# Side-chain swaps in a nanobody against a bacterial DUF721 protein

The site on this bacterial DUF721 domain-containing protein posed a mixed chemical problem. Its helices presented leucine, alanine and valine, which called for nonpolar packing, while a neighbouring strand offered backbone hydrogen bonds amid charged side chains. A binder had to accommodate both surfaces at once.

Target sequence: MRSLRELLERAAPPGVLEAARVLQAWEKVAGEDGLRADAEYRSGRLVLSASTSADAQELALRSESLRRRVNQHLGAEVVRELRVRSGTAR

Starting nanobody (VHH, 121 residues): QVQLVESGGGSVQAGGSLRLSCAASGVTSSIFNMGWFRQAPGKQREFVAAILWSDGSPYYADSVKGRFTITRDNAKNTMYLQMDSLKPEDTAVYYCNALILDRGGSLFQYWGQGTQVTVSS

Co-folded model of the target and the binder:
């Protein structure tokens, strides 16, 4: 049986590997804090989507800490910006 | 917009079986993978299983290997988790997760609302 990390490393197309690694690192950080948010990543920018304004404010207050912890799991400064929004804007 | 809807949760005695489903709707891009995570009270959320959408390759956490089977129906954008030989330790809320790649090069992660699985001894 294969781990989730092995899935991402083996199966991701070249153009999506960084994004997949970022989202997996986010999942580890989120799991440590008991957080759940939909997420989007592209080119250094991680966007978290919270279901309520209160949840969005809580995440925004933590945003720099969350960004640093995500990068710590990645071993490099990959996420340069972490944004939080509320609602389902897409 | 993408929505993930879990079903199939419930209560069962140890040694029993349950089958979870997660249907993805509103998908206009490519599903990269789908998977299951679970969270028991007082514990961190943990990975359970994932399936690569392109070829159906499964991936499992060590704690469920040999007891759980993940599959997918590509035509219905639905994945399934067959859970056999259930143990009280499997009691948790199970969450559907999807990674979806859009044509603009963004990778999106979505979560379902969760379905409760309770295994009593």
């Amino acid at each position: 049986m294969r781990s989730l990390r092995e899935l991402l490393e083996r199966a991701a197309p070249p153009g999506v590997l960084e994004a997949a690694r970022v989202l997996q690192a986010w999942e580890k950080v989120a799991g440590e804090d008991g957080l759940r948010a939909d997420a989007e990543y592209r080119s250094g920018r991680l966007v978290l989507s919270a279901s309520t304004s209160a949840d969005a404010q809580e995440l925004a207050l933590r945003s720099e800490s969350l960004r640093r912890r995500v990068n710590q799991h990645l071993g490099a400064e990959v996420v340069r910006e972490l944004r939080v929004r509320s609602g389902t804007a897409r | 917009q993408v929505q993930l809807v879990e079903s199939g949760g419930g209560s069962v005695q140890a040694g029993g079986s349950l089958r979870l489903s997660c249907a993805a709707s509103g998908v206009t891009s490519s599903i990269f993978n789908m998977g299951w995570f679970r969270q028991a009270p007082g514990k961190q959320r943990e990975f359970v299983a994932a399936i690569l959408w392109s070829d159906g390759s499964p991936y499992y956490a060590d704690s469920v290997k040999g007891r759980f089977t993940i599959t997918r129906d590509n035509a219905k954008n639905t994945m399934y988790l067959q859970m056999d030989s259930l143990k009280p330790e499997d009691t948790a809320v199970y969450y559907c997760n999807a990674l979806i790649l859009d044509r603009g090069g963004s990778l999106f992660q979505y979560w379902g609302q969760g379905t409760q699985v309770t295994v009593s001894s």

All structures and changes in binding described here were computational predictions rather than observations. Numbering ran sequentially along each chain and followed no antibody scheme.

Initially, the binder's CDR3 loop paired with the target strand at Ala39 and Tyr41, while CDR1, CDR2 and the framework lay against the helices. Each variant was made from, and compared with, the baseline, meaning the best design up to that point.

## Serine 106 to glutamate and glutamine 109 to phenylalanine

In CDR3, Ser106 hydrogen-bonded to target Glu40, while Gln109 touched Leu23 and paired with the Ala39 backbone. Swapping both ranked far lower, and no reliable binding pose emerged. Glutamate may have repelled Glu40, or phenylalanine may have crowded the strand, but the effects could not be separated.

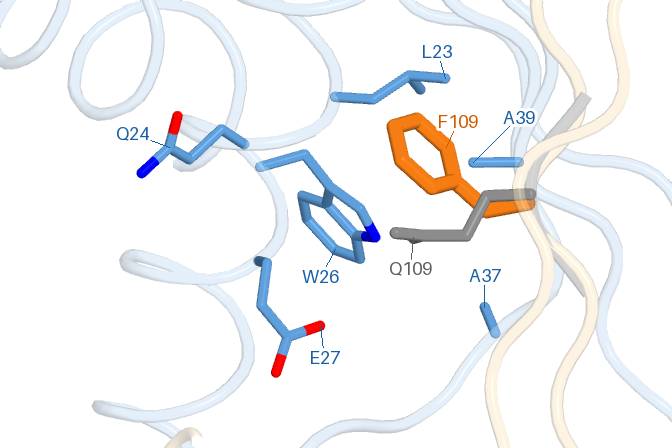
Glutamine 109 to phenylalanine, overlaid on the earlier pose near Leu23, Glu27 and Ala39, with the old side chain gray, the new one orange and target residues blue. Only one of the repeated predictions is pictured each time, with dashes for its possible hydrogen bonds; the text counts only contacts that most of the models share.

## Phenylalanine 108 to asparagine

The ring of CDR3 Phe108 rested against target Glu40 and Arg90. With asparagine there, the design ranked lower and its placement became uncertain. A small amide probably could not replace the ring's broad packing surface.

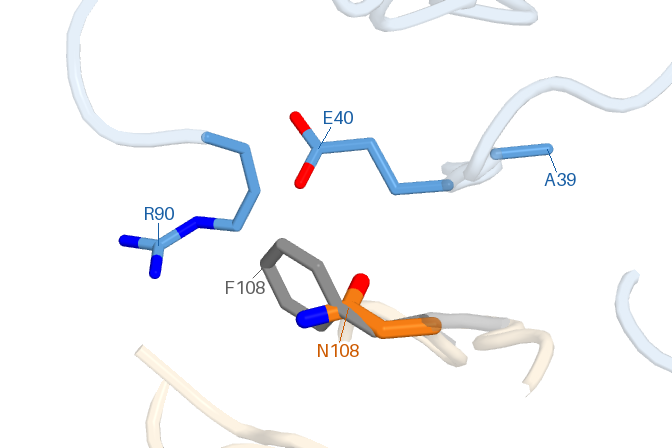
Phenylalanine 108 to asparagine, beside target Ala39, Glu40 and Arg90.

## Phenylalanine 32 to tryptophan and phenylalanine 108 to proline

Phe32 in CDR1 nestled against target Leu8, Ala11, Ala12 and Pro13, and Phe108 covered Glu40 and Arg90. This variant ranked far lower, without a dependable pose. Tryptophan may have been too large, and proline, which lacks a backbone NH, may have distorted the CDR3 strand. Either could have been responsible.

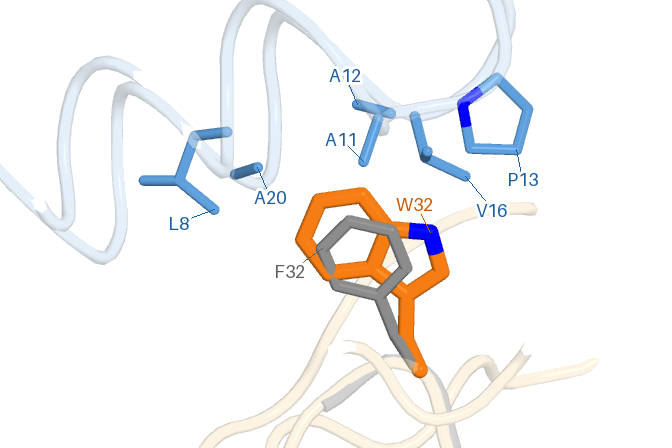
Phenylalanine 32 to tryptophan, overlaid on the earlier pose near target Leu8, Ala11, Ala12 and Pro13.

## Leucine 52 to isoleucine and serine 106 to glycine

Leu52 in CDR2 touched target Ala11, and Ser106 bonded to Glu40. The pair of swaps ranked lower, and the complex could not be modelled with confidence. Glycine removed a hydroxyl and probably loosened the loop, although its effect was not isolated.

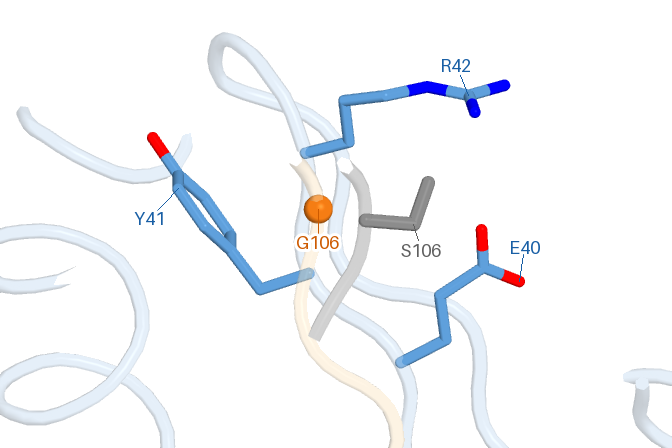
Serine 106 to glycine, beside target Glu40, Tyr41 and Arg42.

## Phenylalanine 108 to isoleucine and glutamine 109 to phenylalanine

These CDR3 neighbours contacted different surfaces, Phe108 meeting target Glu40 and Arg90, and Gln109 meeting Leu23 and Ala39. The variant fell far below the baseline and had no trustworthy pose. Losing one ring, inserting another beside the helix, or both may have disturbed strand pairing.

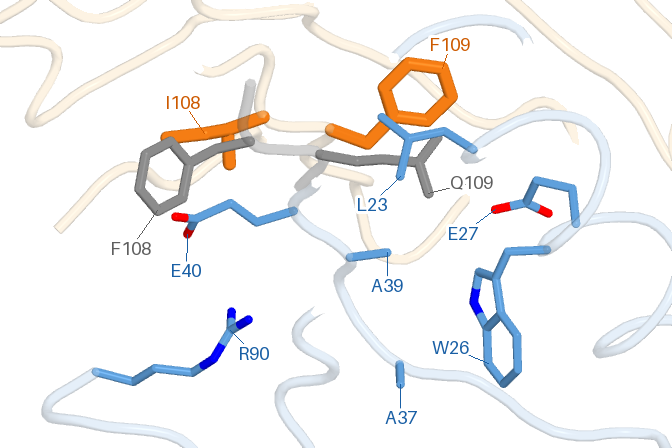
Phenylalanine 108 to isoleucine and glutamine 109 to phenylalanine, among target Leu23, Ala39, Glu40 and Arg90.

## Leucine 52 to isoleucine and phenylalanine 108 to histidine

Leu52 lay on target Ala11, and Phe108 on Glu40 and Arg90. The combination ranked higher and became the baseline. Ile52 reached Leu7 as well as Ala11, while His108 kept only Glu40. Elsewhere, binder Tyr59 gained contact with Leu4, and binder Leu99 with Leu23. Better helix packing or a more polar ring beside Glu40 could have helped, but neither swap was tested alone.

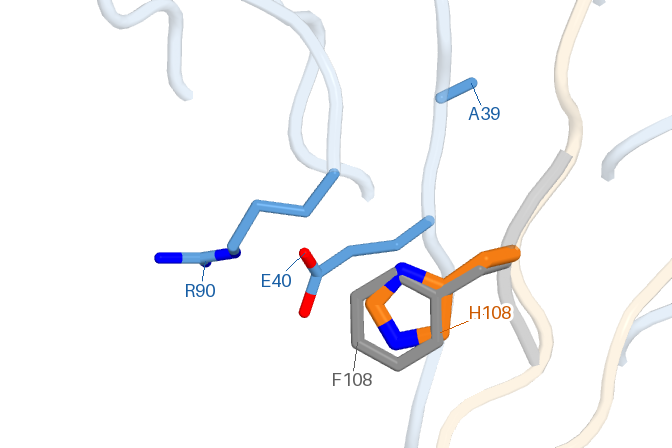
Phenylalanine 108 to histidine, beside target Ala39, Glu40 and Arg90.

## Phenylalanine 32 to leucine and leucine 107 to tyrosine

Phe32 contacted target Leu8, Ala11 and Ala12. Leu107 in CDR3 sat against Val16, Ala19, Ala20 and Leu23 while pairing with the Tyr41 backbone. Together the swaps ranked lower. Leu32 made no lasting contact, and Tyr107 left Ala20 and Leu23, hydrogen-bonding to the backbone at Pro13, Pro14 and Val16. Binder Phe37, Phe47 and Ile52 also lost contacts. The new hydrogen bonds apparently did not make up for the lost packing.

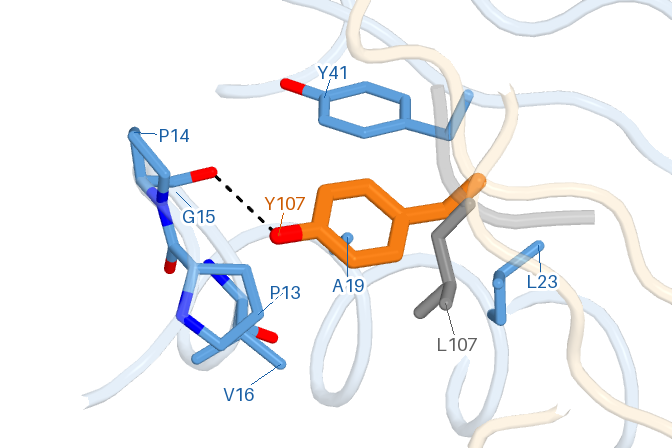
Leucine 107 to tyrosine, near target Pro13, Pro14, Val16, Ala19 and Tyr41.

## Leucine 99 to arginine

Leu99 in CDR3 leaned on target Leu23. Arginine ranked far lower, leaving the binding mode unresolved. A long, charged side chain probably suited this nonpolar contact poorly, even with target Glu27 nearby.

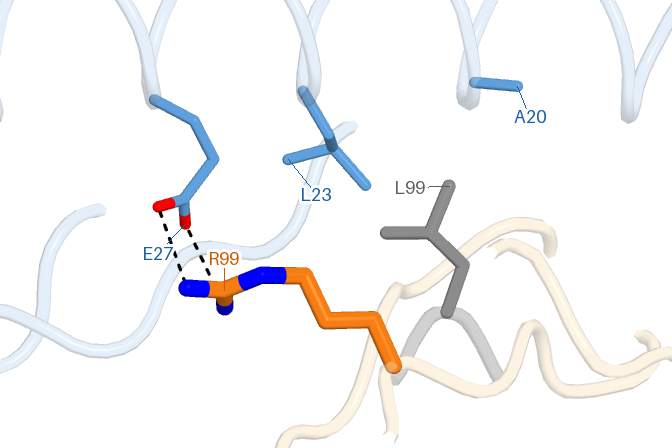
Leucine 99 to arginine, near target Ala20, Leu23 and Glu27.

## Serine 57 to arginine

Ser57 in CDR2 only grazed target Leu7. The arginine variant ranked lower. Arg57 brushed target Arg10, while binder Phe37 lost Glu27 and binder Tyr59 lost its packing against Ser3 and Leu4. Repulsion between the arginines may have shifted the binder.

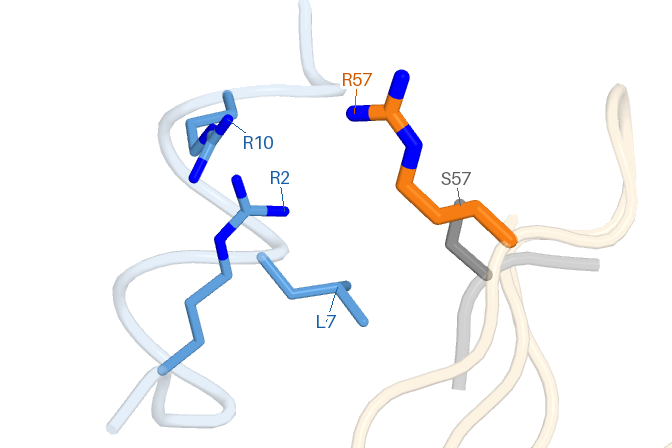
Serine 57 to arginine, near target Arg2, Leu7 and Arg10.

## Tyrosine 59 to alanine

Tyr59 in CDR2 covered target Ser3, Leu4 and Leu7 and hydrogen-bonded to the Leu4 backbone. Alanine ranked far higher, and this variant became the baseline. Ala59 retained only Leu7, while framework Trp111 gained contact with target Arg36. The contacts did not readily explain so large a gain, though removing the ring may have let the binder seat more comfortably.

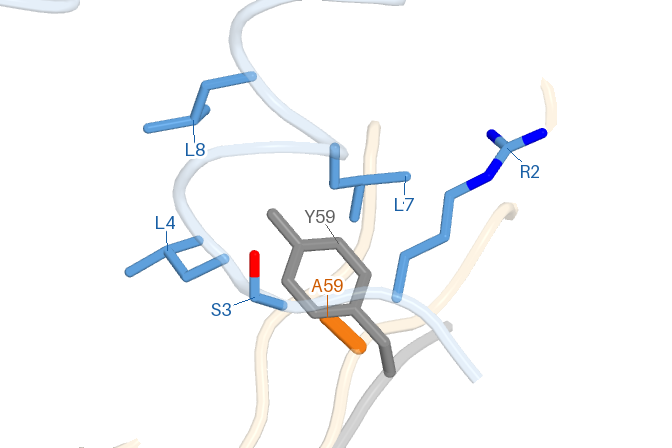
Tyrosine 59 to alanine, beside target Ser3, Leu4 and Leu7.

## Leucine 107 to phenylalanine

Leu107 filled the space bordered by target Val16, Ala19, Ala20 and Leu23. Phenylalanine brought a far lower rank and no convincing pose. Considered alongside the tyrosine variant, this suggested that the space fitted a branched aliphatic chain better than a rigid ring.

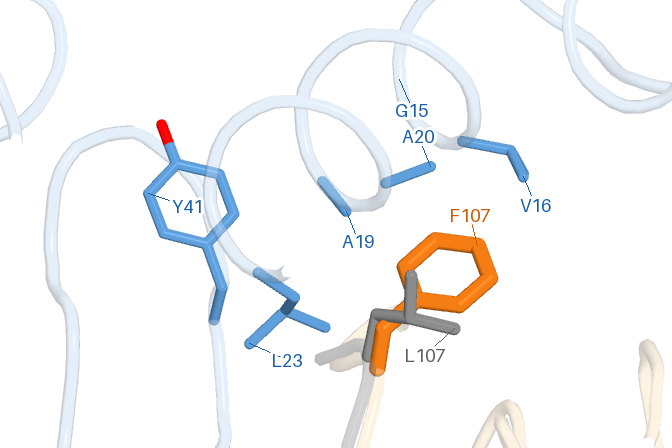
Leucine 107 to phenylalanine, among target Val16, Ala19, Ala20 and Leu23.

## Phenylalanine 32 to alanine

Phe32 spanned target Leu8, Ala11, Ala12 and Pro13. Cut back to alanine, the design ranked far lower and could not be placed reliably. A methyl group was presumably too short to cover this nonpolar patch at the helix end.

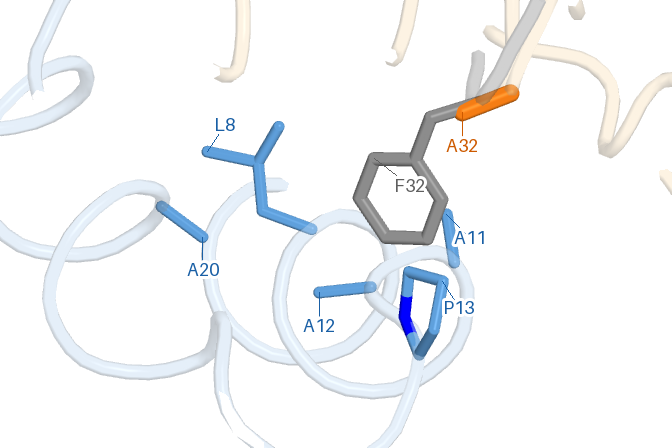
Phenylalanine 32 to alanine, near target Leu8, Ala11, Ala12 and Pro13.

## Histidine 108 to isoleucine

His108 lay against target Glu40. The swap ranked far lower, although Ile108 still touched that residue. Binder Tyr110 moved from Asp38 to Ala89 and Arg90, and binder Asp55 and Ser57 lost their polar bonds to Arg10. Replacing a flat ring with a branched chain may have altered the fit well beyond CDR3.

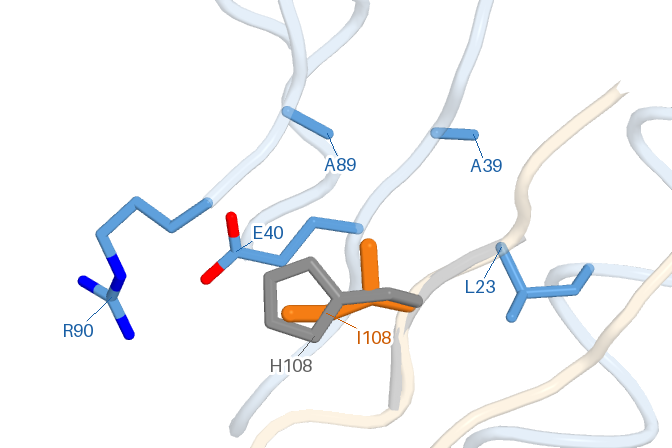
Histidine 108 to isoleucine, near target Glu40, Ala89 and Arg90.

## Glycine 104 to tryptophan

Gly104 in CDR3 hydrogen-bonded through its backbone to target Arg42. Tryptophan left the rank essentially unchanged, and the baseline was kept. The bond persisted and the indole added no contact, suggesting that it pointed away from the target.

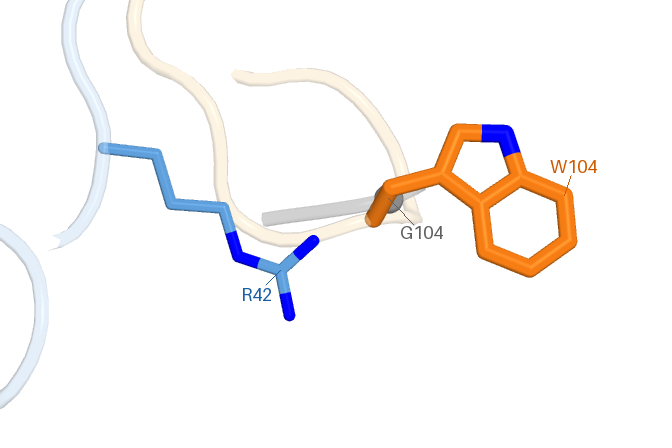
Glycine 104 to tryptophan, beside target Arg42.

## Asparagine 33 to aspartate and histidine 108 to asparagine

Asn33 in CDR1 lightly touched target Leu8, and His108 rested on Glu40. This pairing ranked far lower, with no well-defined complex. Charge beside a leucine may have been costly, but asparagine at 108 had already fared poorly alone, so aspartate's share was unknown.

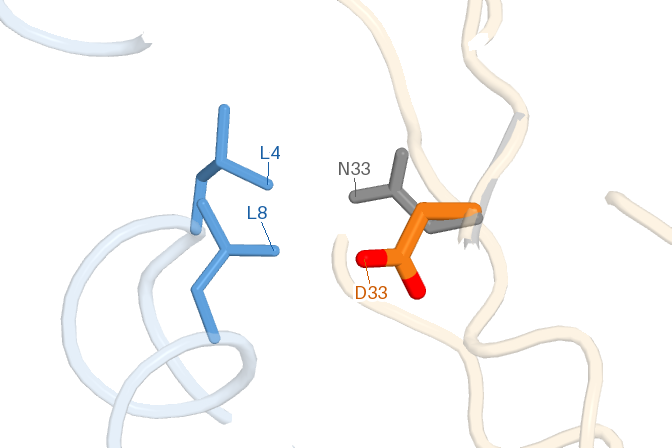
Asparagine 33 to aspartate, overlaid on the earlier pose near target Leu4 and Leu8.

## Histidine 108 to glutamate

The only target residue against His108 was Glu40. Glutamate ranked far lower and yielded no credible pose. It removed the ring and put a negative charge beside another, both plausible penalties.

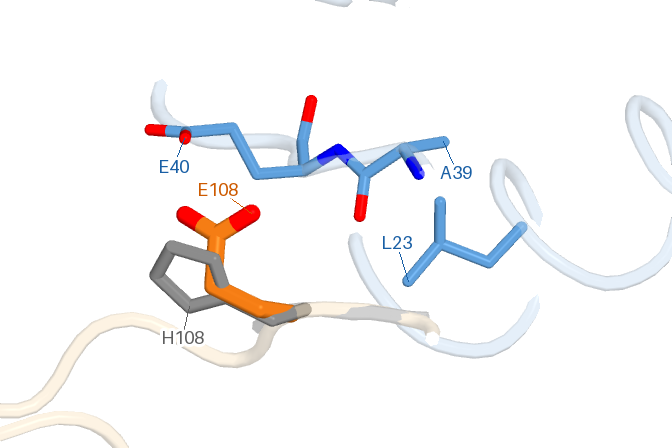
Histidine 108 to glutamate, overlaid on the earlier pose near target Leu23, Ala39 and Glu40.

## Glutamine 109 to leucine

Gln109 touched target Leu23 and paired with the Ala39 backbone. Leucine ranked higher and was carried forward. It kept both interactions and added packing against Ala39, while binder Asn33 settled against Leu8. Leucine probably matched these nonpolar neighbours better than an amide did, without the bulk of phenylalanine.

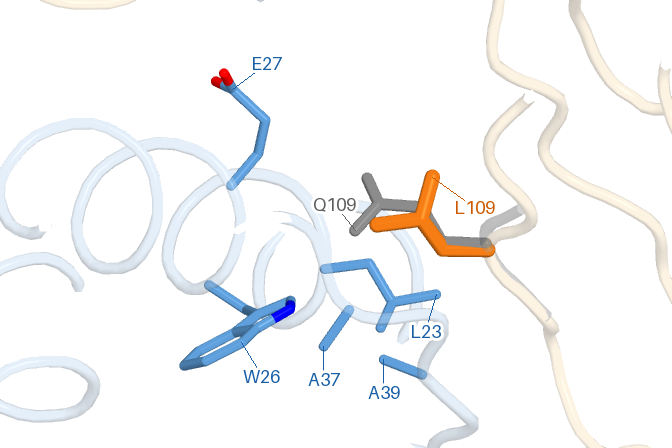
Glutamine 109 to leucine, near target Leu23, Trp26 and Ala39.

## The resulting design and the preferences of the site

The best design combined leucine 52 to isoleucine, tyrosine 59 to alanine, phenylalanine 108 to histidine and glutamine 109 to leucine. It ranked far higher than the start, with a confidently predicted interface.

Final sequence: QVQLVESGGGSVQAGGSLRLSCAASGVTSSIFNMGWFRQAPGKQREFVAAIIWSDGSPAYADSVKGRFTITRDNAKNTMYLQMDSLKPEDTAVYYCNALILDRGGSLHLYWGQGTQVTVSS

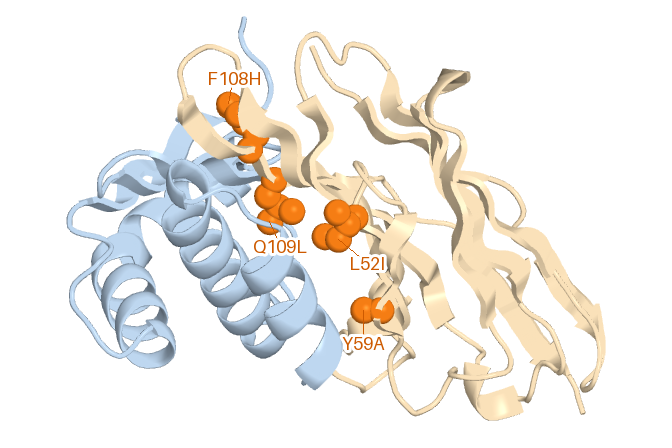
The whole final complex, with the target pale blue, the binder pale orange and side chains differing from the start as orange spheres.

The predictions favored a CDR3 that paired with the target strand through the backbones of positions 107 and 109. Leucines at binder positions 99, 107 and 109 converged on target Leu23. Facing target Glu40, the preferred designs kept serine at 106 and a flat ring, histidine or phenylalanine, at 108. Position 104 bonded through its backbone and tolerated added bulk.

Along the target's first helix, the predictions favored phenylalanine at binder position 32 and a small side chain at 59, with isoleucine at 52 supported only in combination. Framework Phe37, Arg45, Phe47 and Trp111, never varied, completed the modelled interface, with Arg45 forming a salt bridge to target Glu27.

The changes to avoid, according to the predictions, were shrinking binder Phe32, putting an aromatic ring at 107, removing the ring at 108, introducing charge against target Leu23, and adding like charges beside target Glu40 or Arg10. Phenylalanine at 109 was also suspect, though it was never tested alone.